# Shaping a nanobody against muconolactone Delta-isomerase

A lone tyrosine stands out on one face of muconolactone Delta-isomerase, an aromatic ring among mostly charged and polar neighbours. This enzyme is the target, and the binder is a nanobody.

Target sequence: MALFHVRMDVAIPRDLDPKVRDETIAKEKAYSQELQRSGKWPEIWRIVGQYSNISIFDVESADELHEILWNLPLFPYMNIEIMPLTKHGSDVK

Starting nanobody: QVQLVESGGGLVQAGGSLRLSCAASGFTFSSYDMAWYRQAPGKEREWVAAISSSGRTAKYADSVKGRFTISRDNAKNTVYLQMNSLKPEDTAVYYCYVITPDGYWGQGTQVTVSA

Folding the sequences together gives this model.
Amino acid sequence: MALFHVRMDVAIPRDLDPKVRDETIAKEKAYSQELQRSGKWPEIWRIVGQYSNISIFDVESADELHEILWNLPLFPYMNIEIMPLTKHGSDVK
Amino acid sequence: QVQLVESGGGLVQAGGSLRLSCAASGFTFSSYDMAWYRQAPGKEREWVAAISSSGRTAKYADSVKGRFTISRDNAKNTVYLQMNSLKPEDTAVYYCYVITPDGYWGQGTQVTVSA
Repeated sequence: MALFHVRMDVAIPRDLDPKVRDETIAKEKAYSQELQRSGKWPEIWRIVGQYSNISIFDVESADELHEILWNLPLFPYMNIEIMPLTKHGSDVK
Repeated sequence: QVQLVESGGGLVQAGGSLRLSCAASGFTFSSYDMAWYRQAPGKEREWVAAISSSGRTAKYADSVKGRFTISRDNAKNTVYLQMNSLKPEDTAVYYCYVITPDGYWGQGTQVTVSA
């Protein structure tokens, strides 16, 4: 398994059809919740005051992370920053 | 057209076992993680287990760990849920689910565990 820190900054165009916007947001929420429940997306945190998150992904590979992020319904409106992680020597677990 | 067809449900006494199957068609089965959910009467659908596309990694809800085993056969486009040591609180309709942005559900199969 491979761990990744991912920052997602979302900027949905103000002129996007409200129906399309609402449907896309609903799909995003449902997909992310399924991935969280299945253990692929163990952490998601609101960046205070921003339509942005810091997330931790626990996936089989960088290819799998890429496919997940690429298929996010809000992907066209995101800037995504990725930092690969590994276990720290000071971790007591 | 994506189709998920669950089978193997039924009535079983507490402590018994059932094996559920979900036959999948209409998509590249081996490319997607799969999950089982269940819904008891009057309750929200709850996640039970998930399995990676390769079948190498499985995750379980705390309520079923050690009793249920999810598996898949990519050659047969089928995902399984082996349910052992069944309890009355496991009574629910069990649903197969494809983990995608669009998400697809099966029709469900009833599992009833009598005391």

All structures and binding effects here come from computer prediction, not from experiments. Residues are numbered sequentially along each chain, without an antibody numbering scheme. Each variant is built on and compared with the working design, the best so far.

## Thr100→Asn + Pro101→Leu

What does Thr100→Asn + Pro101→Leu do in CDR3, the third binding loop? It is predicted to diminish binding. Neither the starting nanobody nor this variant docks convincingly, so contacts cannot explain the difference.

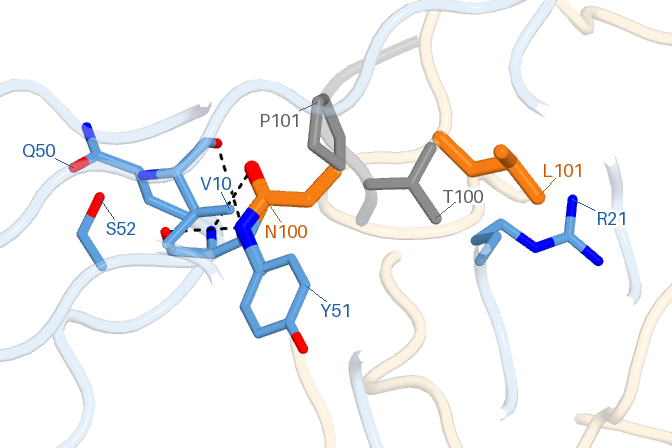
Thr100→Asn + Pro101→Leu near target Arg21, Gln50 and Tyr51, with the old binder laid onto the new pose, old side chains gray, new ones orange and target residues blue. Throughout, dashed lines are the polar contacts of just the one model drawn; the text follows the consensus of the predictions, so the two can differ.

## Tyr97→Leu

How does Tyr97→Leu fare at the base of CDR3? The change boosts predicted binding and gives a new working design. The nanobody now has a definite placement, with Leu97 against Glu34 on a target helix. The smaller side chain may ease docking in this particular sequence.

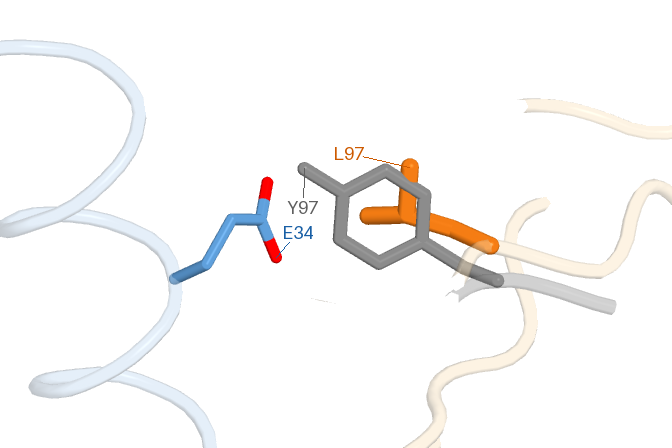
Tyr97→Leu beside target Glu34.

## Ser54→Arg + Leu97→Phe

What follows from Ser54→Arg + Leu97→Phe? The pair is predicted to boost binding and is carried forward. In CDR2, Arg54 rests against target Glu60, replacing serine's hydrogen bond, while Phe97 stays against target Glu34.

Binder Ser53 gains a hydrogen bond to target Lys40, and binder Arg56 and Thr57 meet target Met1 and Gly39, respectively. Binder Tyr37 loses its hydrogen bond to target Arg37, and binder Lys59 leaves target Gly39. Neither change can take sole credit.

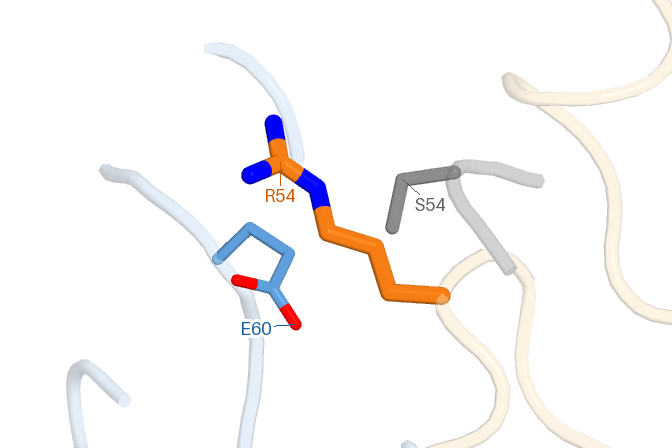
Ser54→Arg beside target Glu60.

## Arg54→Ser + Thr57→Ser

What if Arg54→Ser + Thr57→Ser shortens two CDR2 side chains? Predicted binding diminishes sharply. The old residues lie against target Glu60 and Gly39, both in loops, whereas the variant has no reliable placement to show which change matters.

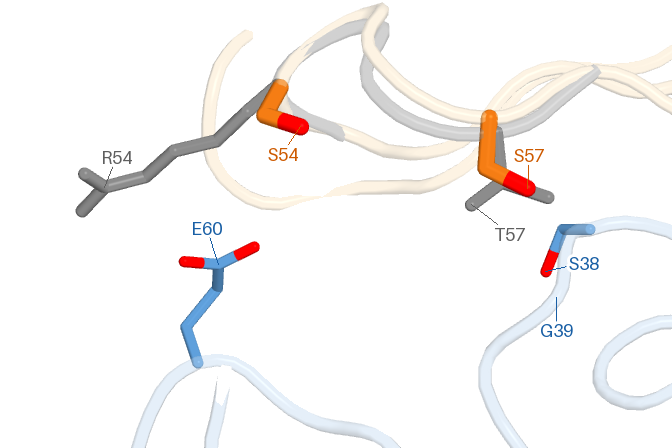
Arg54→Ser + Thr57→Ser laid onto the earlier pose, near target Ser38, Gly39 and Glu60.

## Asp33→Asn + Asp102→Pro

How does the nanobody respond to Asp33→Asn + Asp102→Pro? The pair is predicted to diminish binding greatly, leaving no clear pose. In the working design, Asp33 of CDR1 hydrogen-bonds to target Ser38 and forms a salt bridge, a pairing of opposite charges, with target Lys40. Binder Asp102 bridges to target Lys27. Removing both acids plausibly costs these attractions.

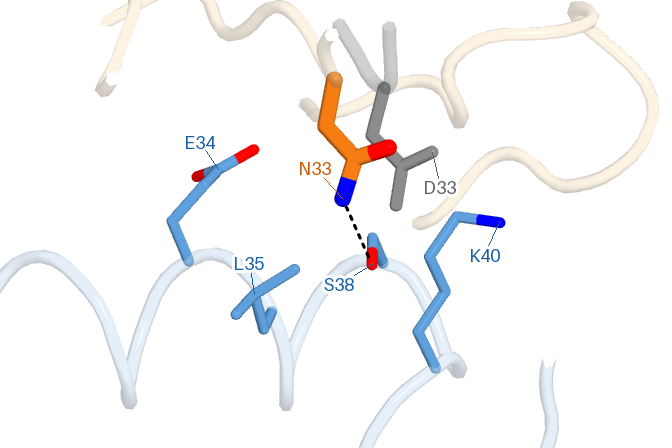
Asp33→Asn among target Glu34, Leu35, Ser38 and Lys40.

## Phe97→Tyr

Does the hydroxyl added by Phe97→Tyr matter? Here it diminishes predicted binding. Either ring lies against target Glu34, but binder Thr57 loses touch with target Gly39, hinting at a shift in fit.

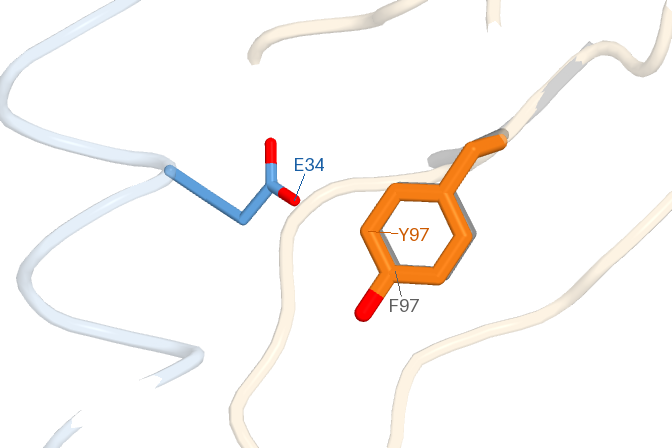
Phe97→Tyr beside target Glu34.

## Arg54→Lys + Asp102→Leu

What comes of Arg54→Lys + Asp102→Leu? Modelled binding is much diminished, and docking becomes uncertain. Lysine keeps the positive charge of the arginine beside target Glu60, but leucine cannot replace the salt bridge to target Lys27. That loss is a plausible cause, though it is not tested alone.

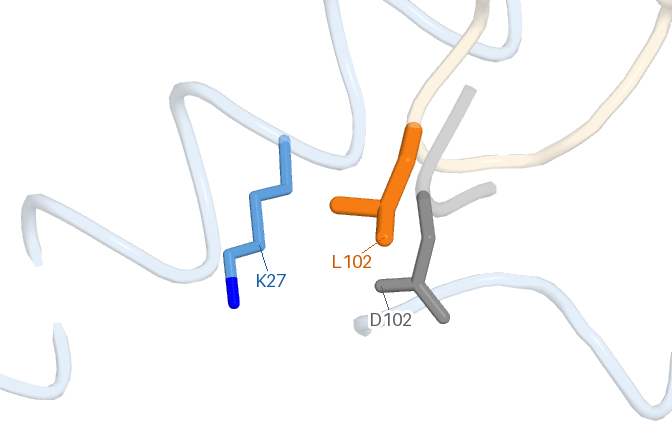
Asp102→Leu beside target Lys27.

## Lys59→Ser + Phe97→Tyr

Where does Lys59→Ser + Phe97→Tyr lead? It is predicted to boost binding, and both changes enter the working design. Where Lys59 leans on target Arg37, Ser59 hydrogen-bonds to that residue's backbone. Tyr97 adds a hydrogen bond to target Glu34, and binder Thr57 trades contact with target Gly39 for a hydrogen bond to the neighbouring Ser38 backbone. Since the tyrosine alone is unfavorable, the short serine may allow a fit that puts its hydroxyl to use.

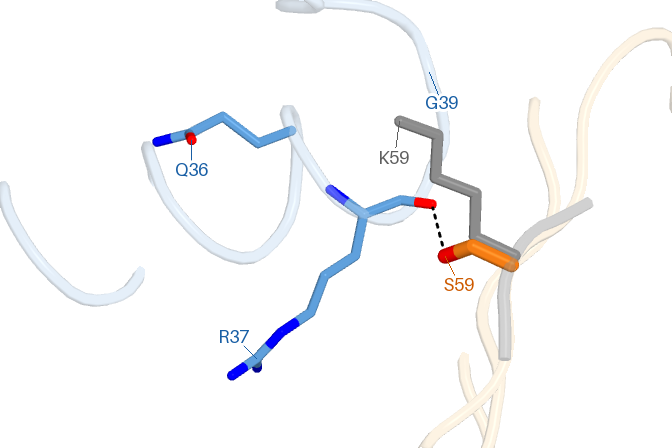
Lys59→Ser near target Gln36, Arg37 and Gly39.

## Ser53→Asp + Arg54→Ser

What happens when Ser53→Asp + Arg54→Ser makes CDR2 more negative? Predicted binding diminishes steeply, with no trustworthy pose. The old Ser53 hydrogen-bonds to target Lys40, and Arg54 contacts target Glu60. The shift in charge may sit poorly near the target's Glu60 and Glu64.

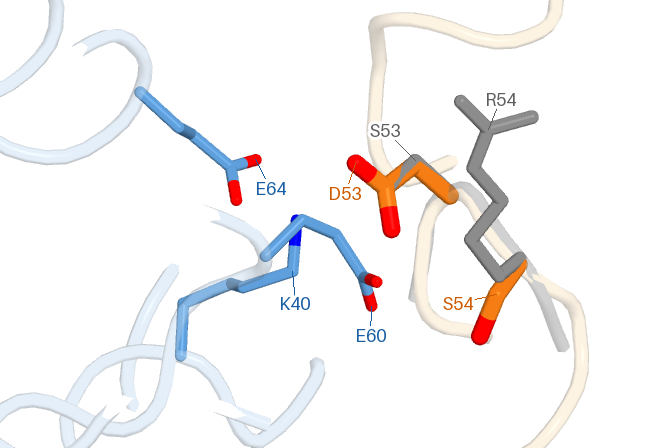
Ser53→Asp + Arg54→Ser laid onto the earlier pose, near target Lys40, Glu60 and Glu64.

## Asp33→Glu + Thr100→Tyr

How do the larger side chains of Asp33→Glu + Thr100→Tyr fare? They are predicted to diminish binding severely, and the placement is unresolved. Glutamate keeps the charge but may be too long for the contacts with target Ser38 and Lys40. Tyrosine may crowd target Tyr31 and Glu34, which Thr100 only grazes.

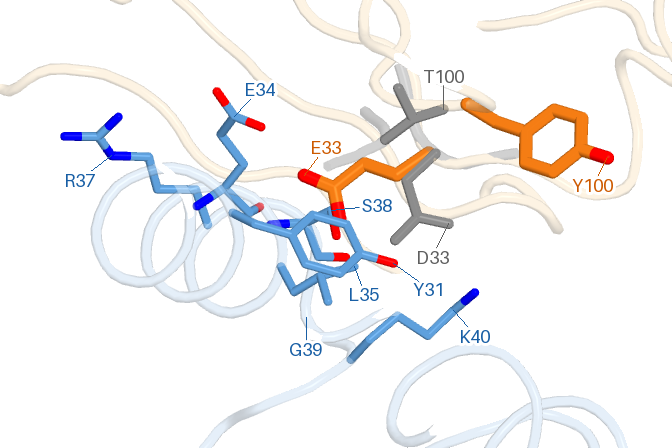
Asp33→Glu + Thr100→Tyr laid onto the earlier pose, near target Tyr31, Glu34, Ser38 and Lys40.

## Arg56→Glu + Thr57→Asp

What is the effect of Arg56→Glu + Thr57→Asp? Computed binding diminishes greatly, and no dependable pose remains. Arg56 touches target Met1 and forms a salt bridge with target Glu60, while Thr57 bonds to the target's Ser38 backbone. Two acids here probably turn attraction into repulsion.

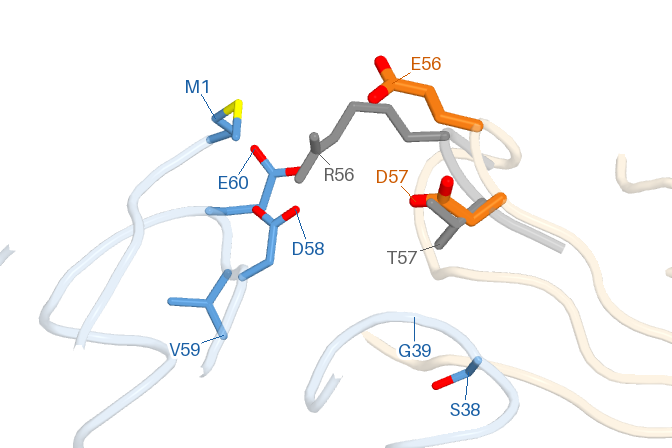
Arg56→Glu + Thr57→Asp near target Met1, Ser38, Asp58 and Glu60.

## Arg56→Ile + Ile99→Asn

And Arg56→Ile + Ile99→Asn? This pair strongly diminishes predicted binding and leaves docking in doubt. Isoleucine cannot form arginine's salt bridge to target Glu60. Polar asparagine is also likely a poor substitute for Ile99, which nestles against Tyr31, Glu34 and Leu35 on the target helix.

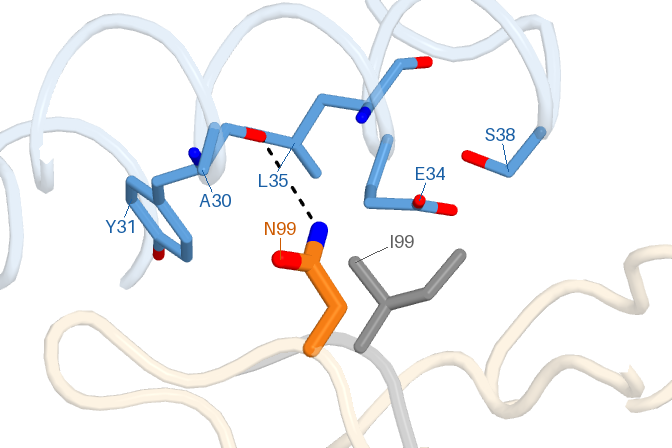
Ile99→Asn near target Tyr31, Glu34 and Leu35.

## Asp33→Tyr + Ser59→Lys

What does Asp33→Tyr + Ser59→Lys bring? Binding is predicted to diminish drastically, with no settled pose. The variant gives up both the acid paired with target Lys40 and the serine bonded to the target's Arg37 backbone. Either loss could contribute.

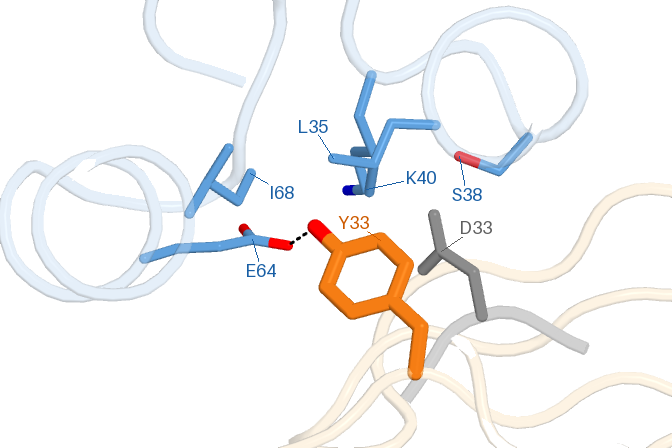
Asp33→Tyr near target Ser38, Lys40 and Glu64.

## Ile51→Trp + Ser53→Asn

How does CDR2 take Ile51→Trp + Ser53→Asn? Predicted binding is greatly diminished. Asn53 keeps the hydrogen bond to target Lys40, while Trp51 lacks even isoleucine's light touch on target Ser38. Binder Arg54 now lies near the similarly charged target Lys40, although binder Asp33 moves clear of target Glu64. Repulsion or tryptophan's bulk may contribute, but the contacts hardly explain so large a drop.

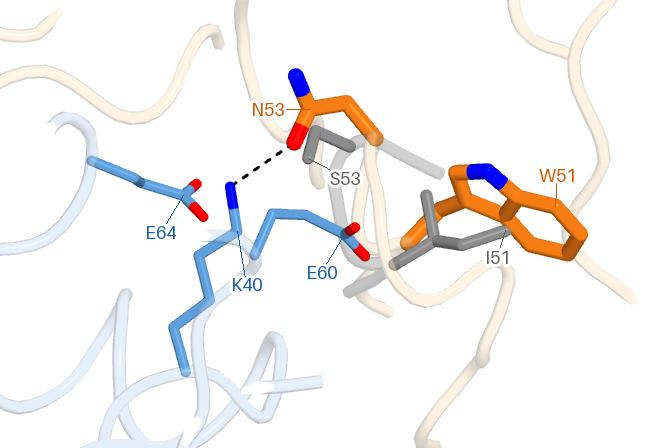
Ile51→Trp + Ser53→Asn with target Lys40, Glu60 and Glu64.

## Asp33→Phe + Arg56→Ser

What results from Asp33→Phe + Arg56→Ser? The pair is expected to diminish binding heavily, and the nanobody cannot be placed reliably. Neither new side chain is charged, so losing the salt bridges to target Lys40 and Glu60 is a likely reason.

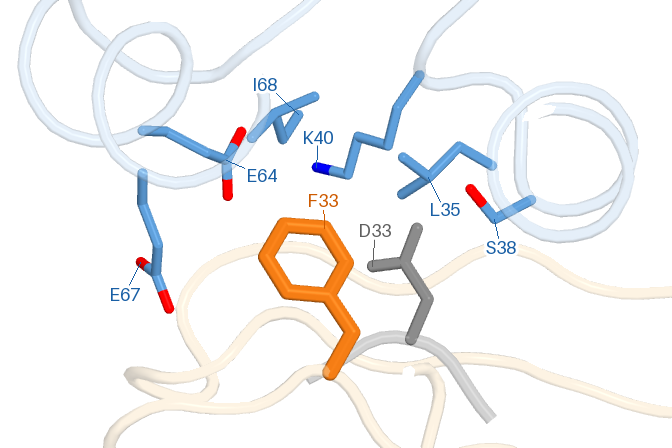
Asp33→Phe near target Leu35, Ser38, Lys40 and Glu64.

## Thr57→Asn + Ile99→Arg

How about Thr57→Asn + Ile99→Arg? Modelled binding diminishes sharply, without a credible pose. Asparagine replaces the threonine bonded to the target's Ser38 backbone. Arginine brings a long, charged side chain to the spot by target Tyr31 and Leu35, which probably prefers a nonpolar partner.

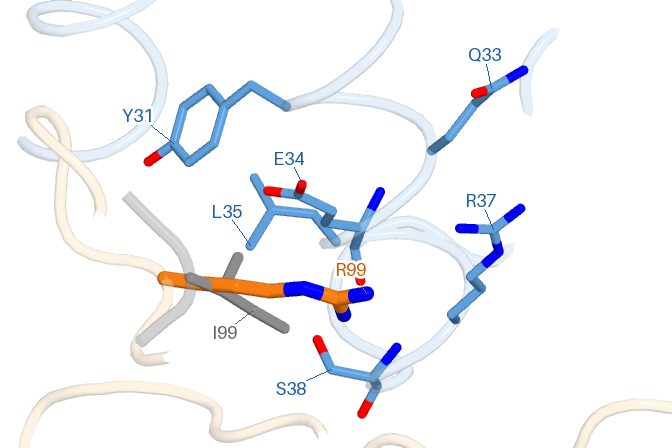
Ile99→Arg laid onto the earlier pose, near target Tyr31, Glu34 and Leu35.

## Ser53→Asp

What does Ser53→Asp do alone? It is predicted to diminish binding. The hydrogen bond to target Lys40 becomes a salt bridge, but Asp53 also sits close to target Glu64, even as binder Asp33 moves away from it. Repulsion and the cost of stripping water from a charge may outweigh the new bridge.

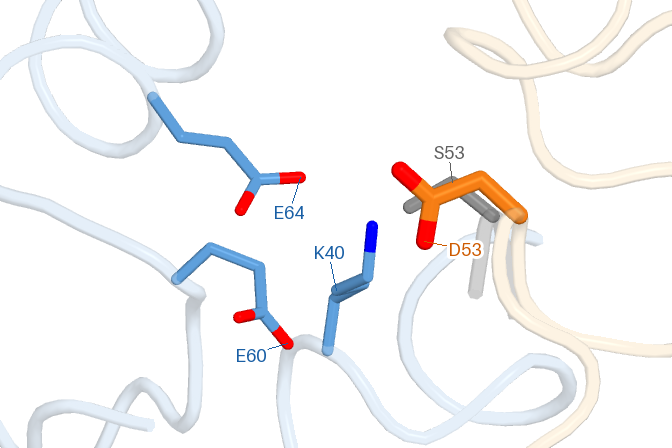
Ser53→Asp near target Lys40, Glu60 and Glu64.

## Ser31→Lys + Arg54→Ser

What if Ser31→Lys + Arg54→Ser moves a positive charge from CDR2 to CDR1? Predicted binding gets a boost, and this becomes the working design. Ser54 hydrogen-bonds to target Glu60, where arginine only rests against it. Lys31 has no lasting target contact, so any contribution from it is unexplained. Arg54→Ser also appears in two much poorer variants, suggesting that the accompanying change matters.

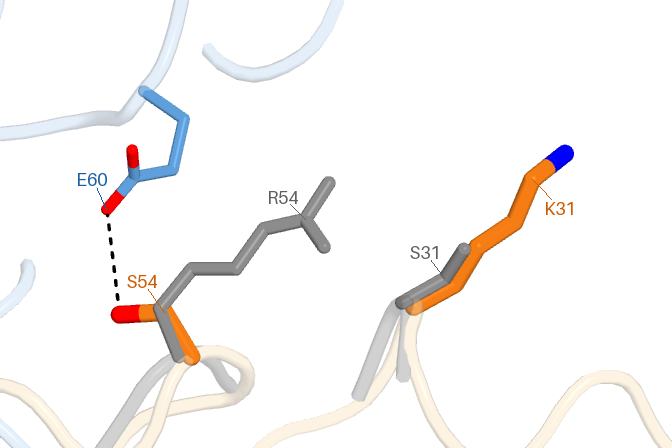
Ser31→Lys + Arg54→Ser with target Glu60.

## Thr57→Ala

Does Thr57→Ala make a difference? Predicted binding is essentially unchanged, and the working design keeps threonine. Alanine loses the hydrogen bond to the target's Ser38 backbone and only brushes Ser38 and Gly39. A new backbone-to-backbone hydrogen bond between binder Ser52 and target Ser38 may compensate.

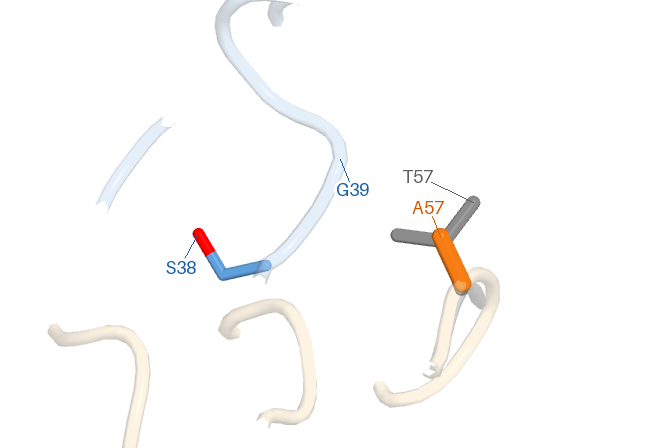
Thr57→Ala near target Ser38 and Gly39.

## What this target wants

The best design overall comes from Ser31→Lys + Arg54→Ser and is predicted to bind far better than the start, with a confidently modelled interface. Because positions 54 and 97 return to their original residues, its only net changes are Ser31→Lys + Lys59→Ser.

Final nanobody: QVQLVESGGGLVQAGGSLRLSCAASGFTFSKYDMAWYRQAPGKEREWVAAISSSGRTASYADSVKGRFTISRDNAKNTVYLQMNSLKPEDTAVYYCYVITPDGYWGQGTQVTVSA

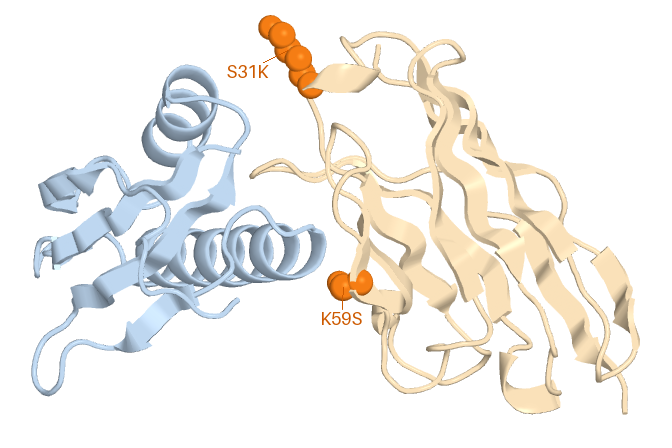
The final complex, with the target pale blue, the binder pale orange and side chains that differ from the start as orange spheres.

The predictions favor complementary charges: binder Asp33 and Asp102 facing target Lys40 and Lys27, and binder Arg56 facing target Asp58 and Glu60. Around target Tyr31 they favor nonpolar side chains, with binder Ile99 also reaching target Leu35, and binder Pro101 reaching target Asn71 and Pro73. These preferences rest on contacts and paired changes, so each residue's share is uncertain.

Hydroxyl groups suit the remaining polar surface. Binder Ser53, Ser54 and Ser59 bond to target Lys40, Glu60 and the Arg37 backbone, while binder Tyr37 and Tyr97 bond to target Glu34. Tyr97 is favored when Ser59 accompanies it. Binder Trp47 and Ala50 lie against target Arg37, and binder position 57 tolerates alanine.

The predictions disfavor an acid at binder position 53, along with variants that make 56 and 57 acidic, replace Asp33 or Asp102, or put a polar or charged side chain at 99.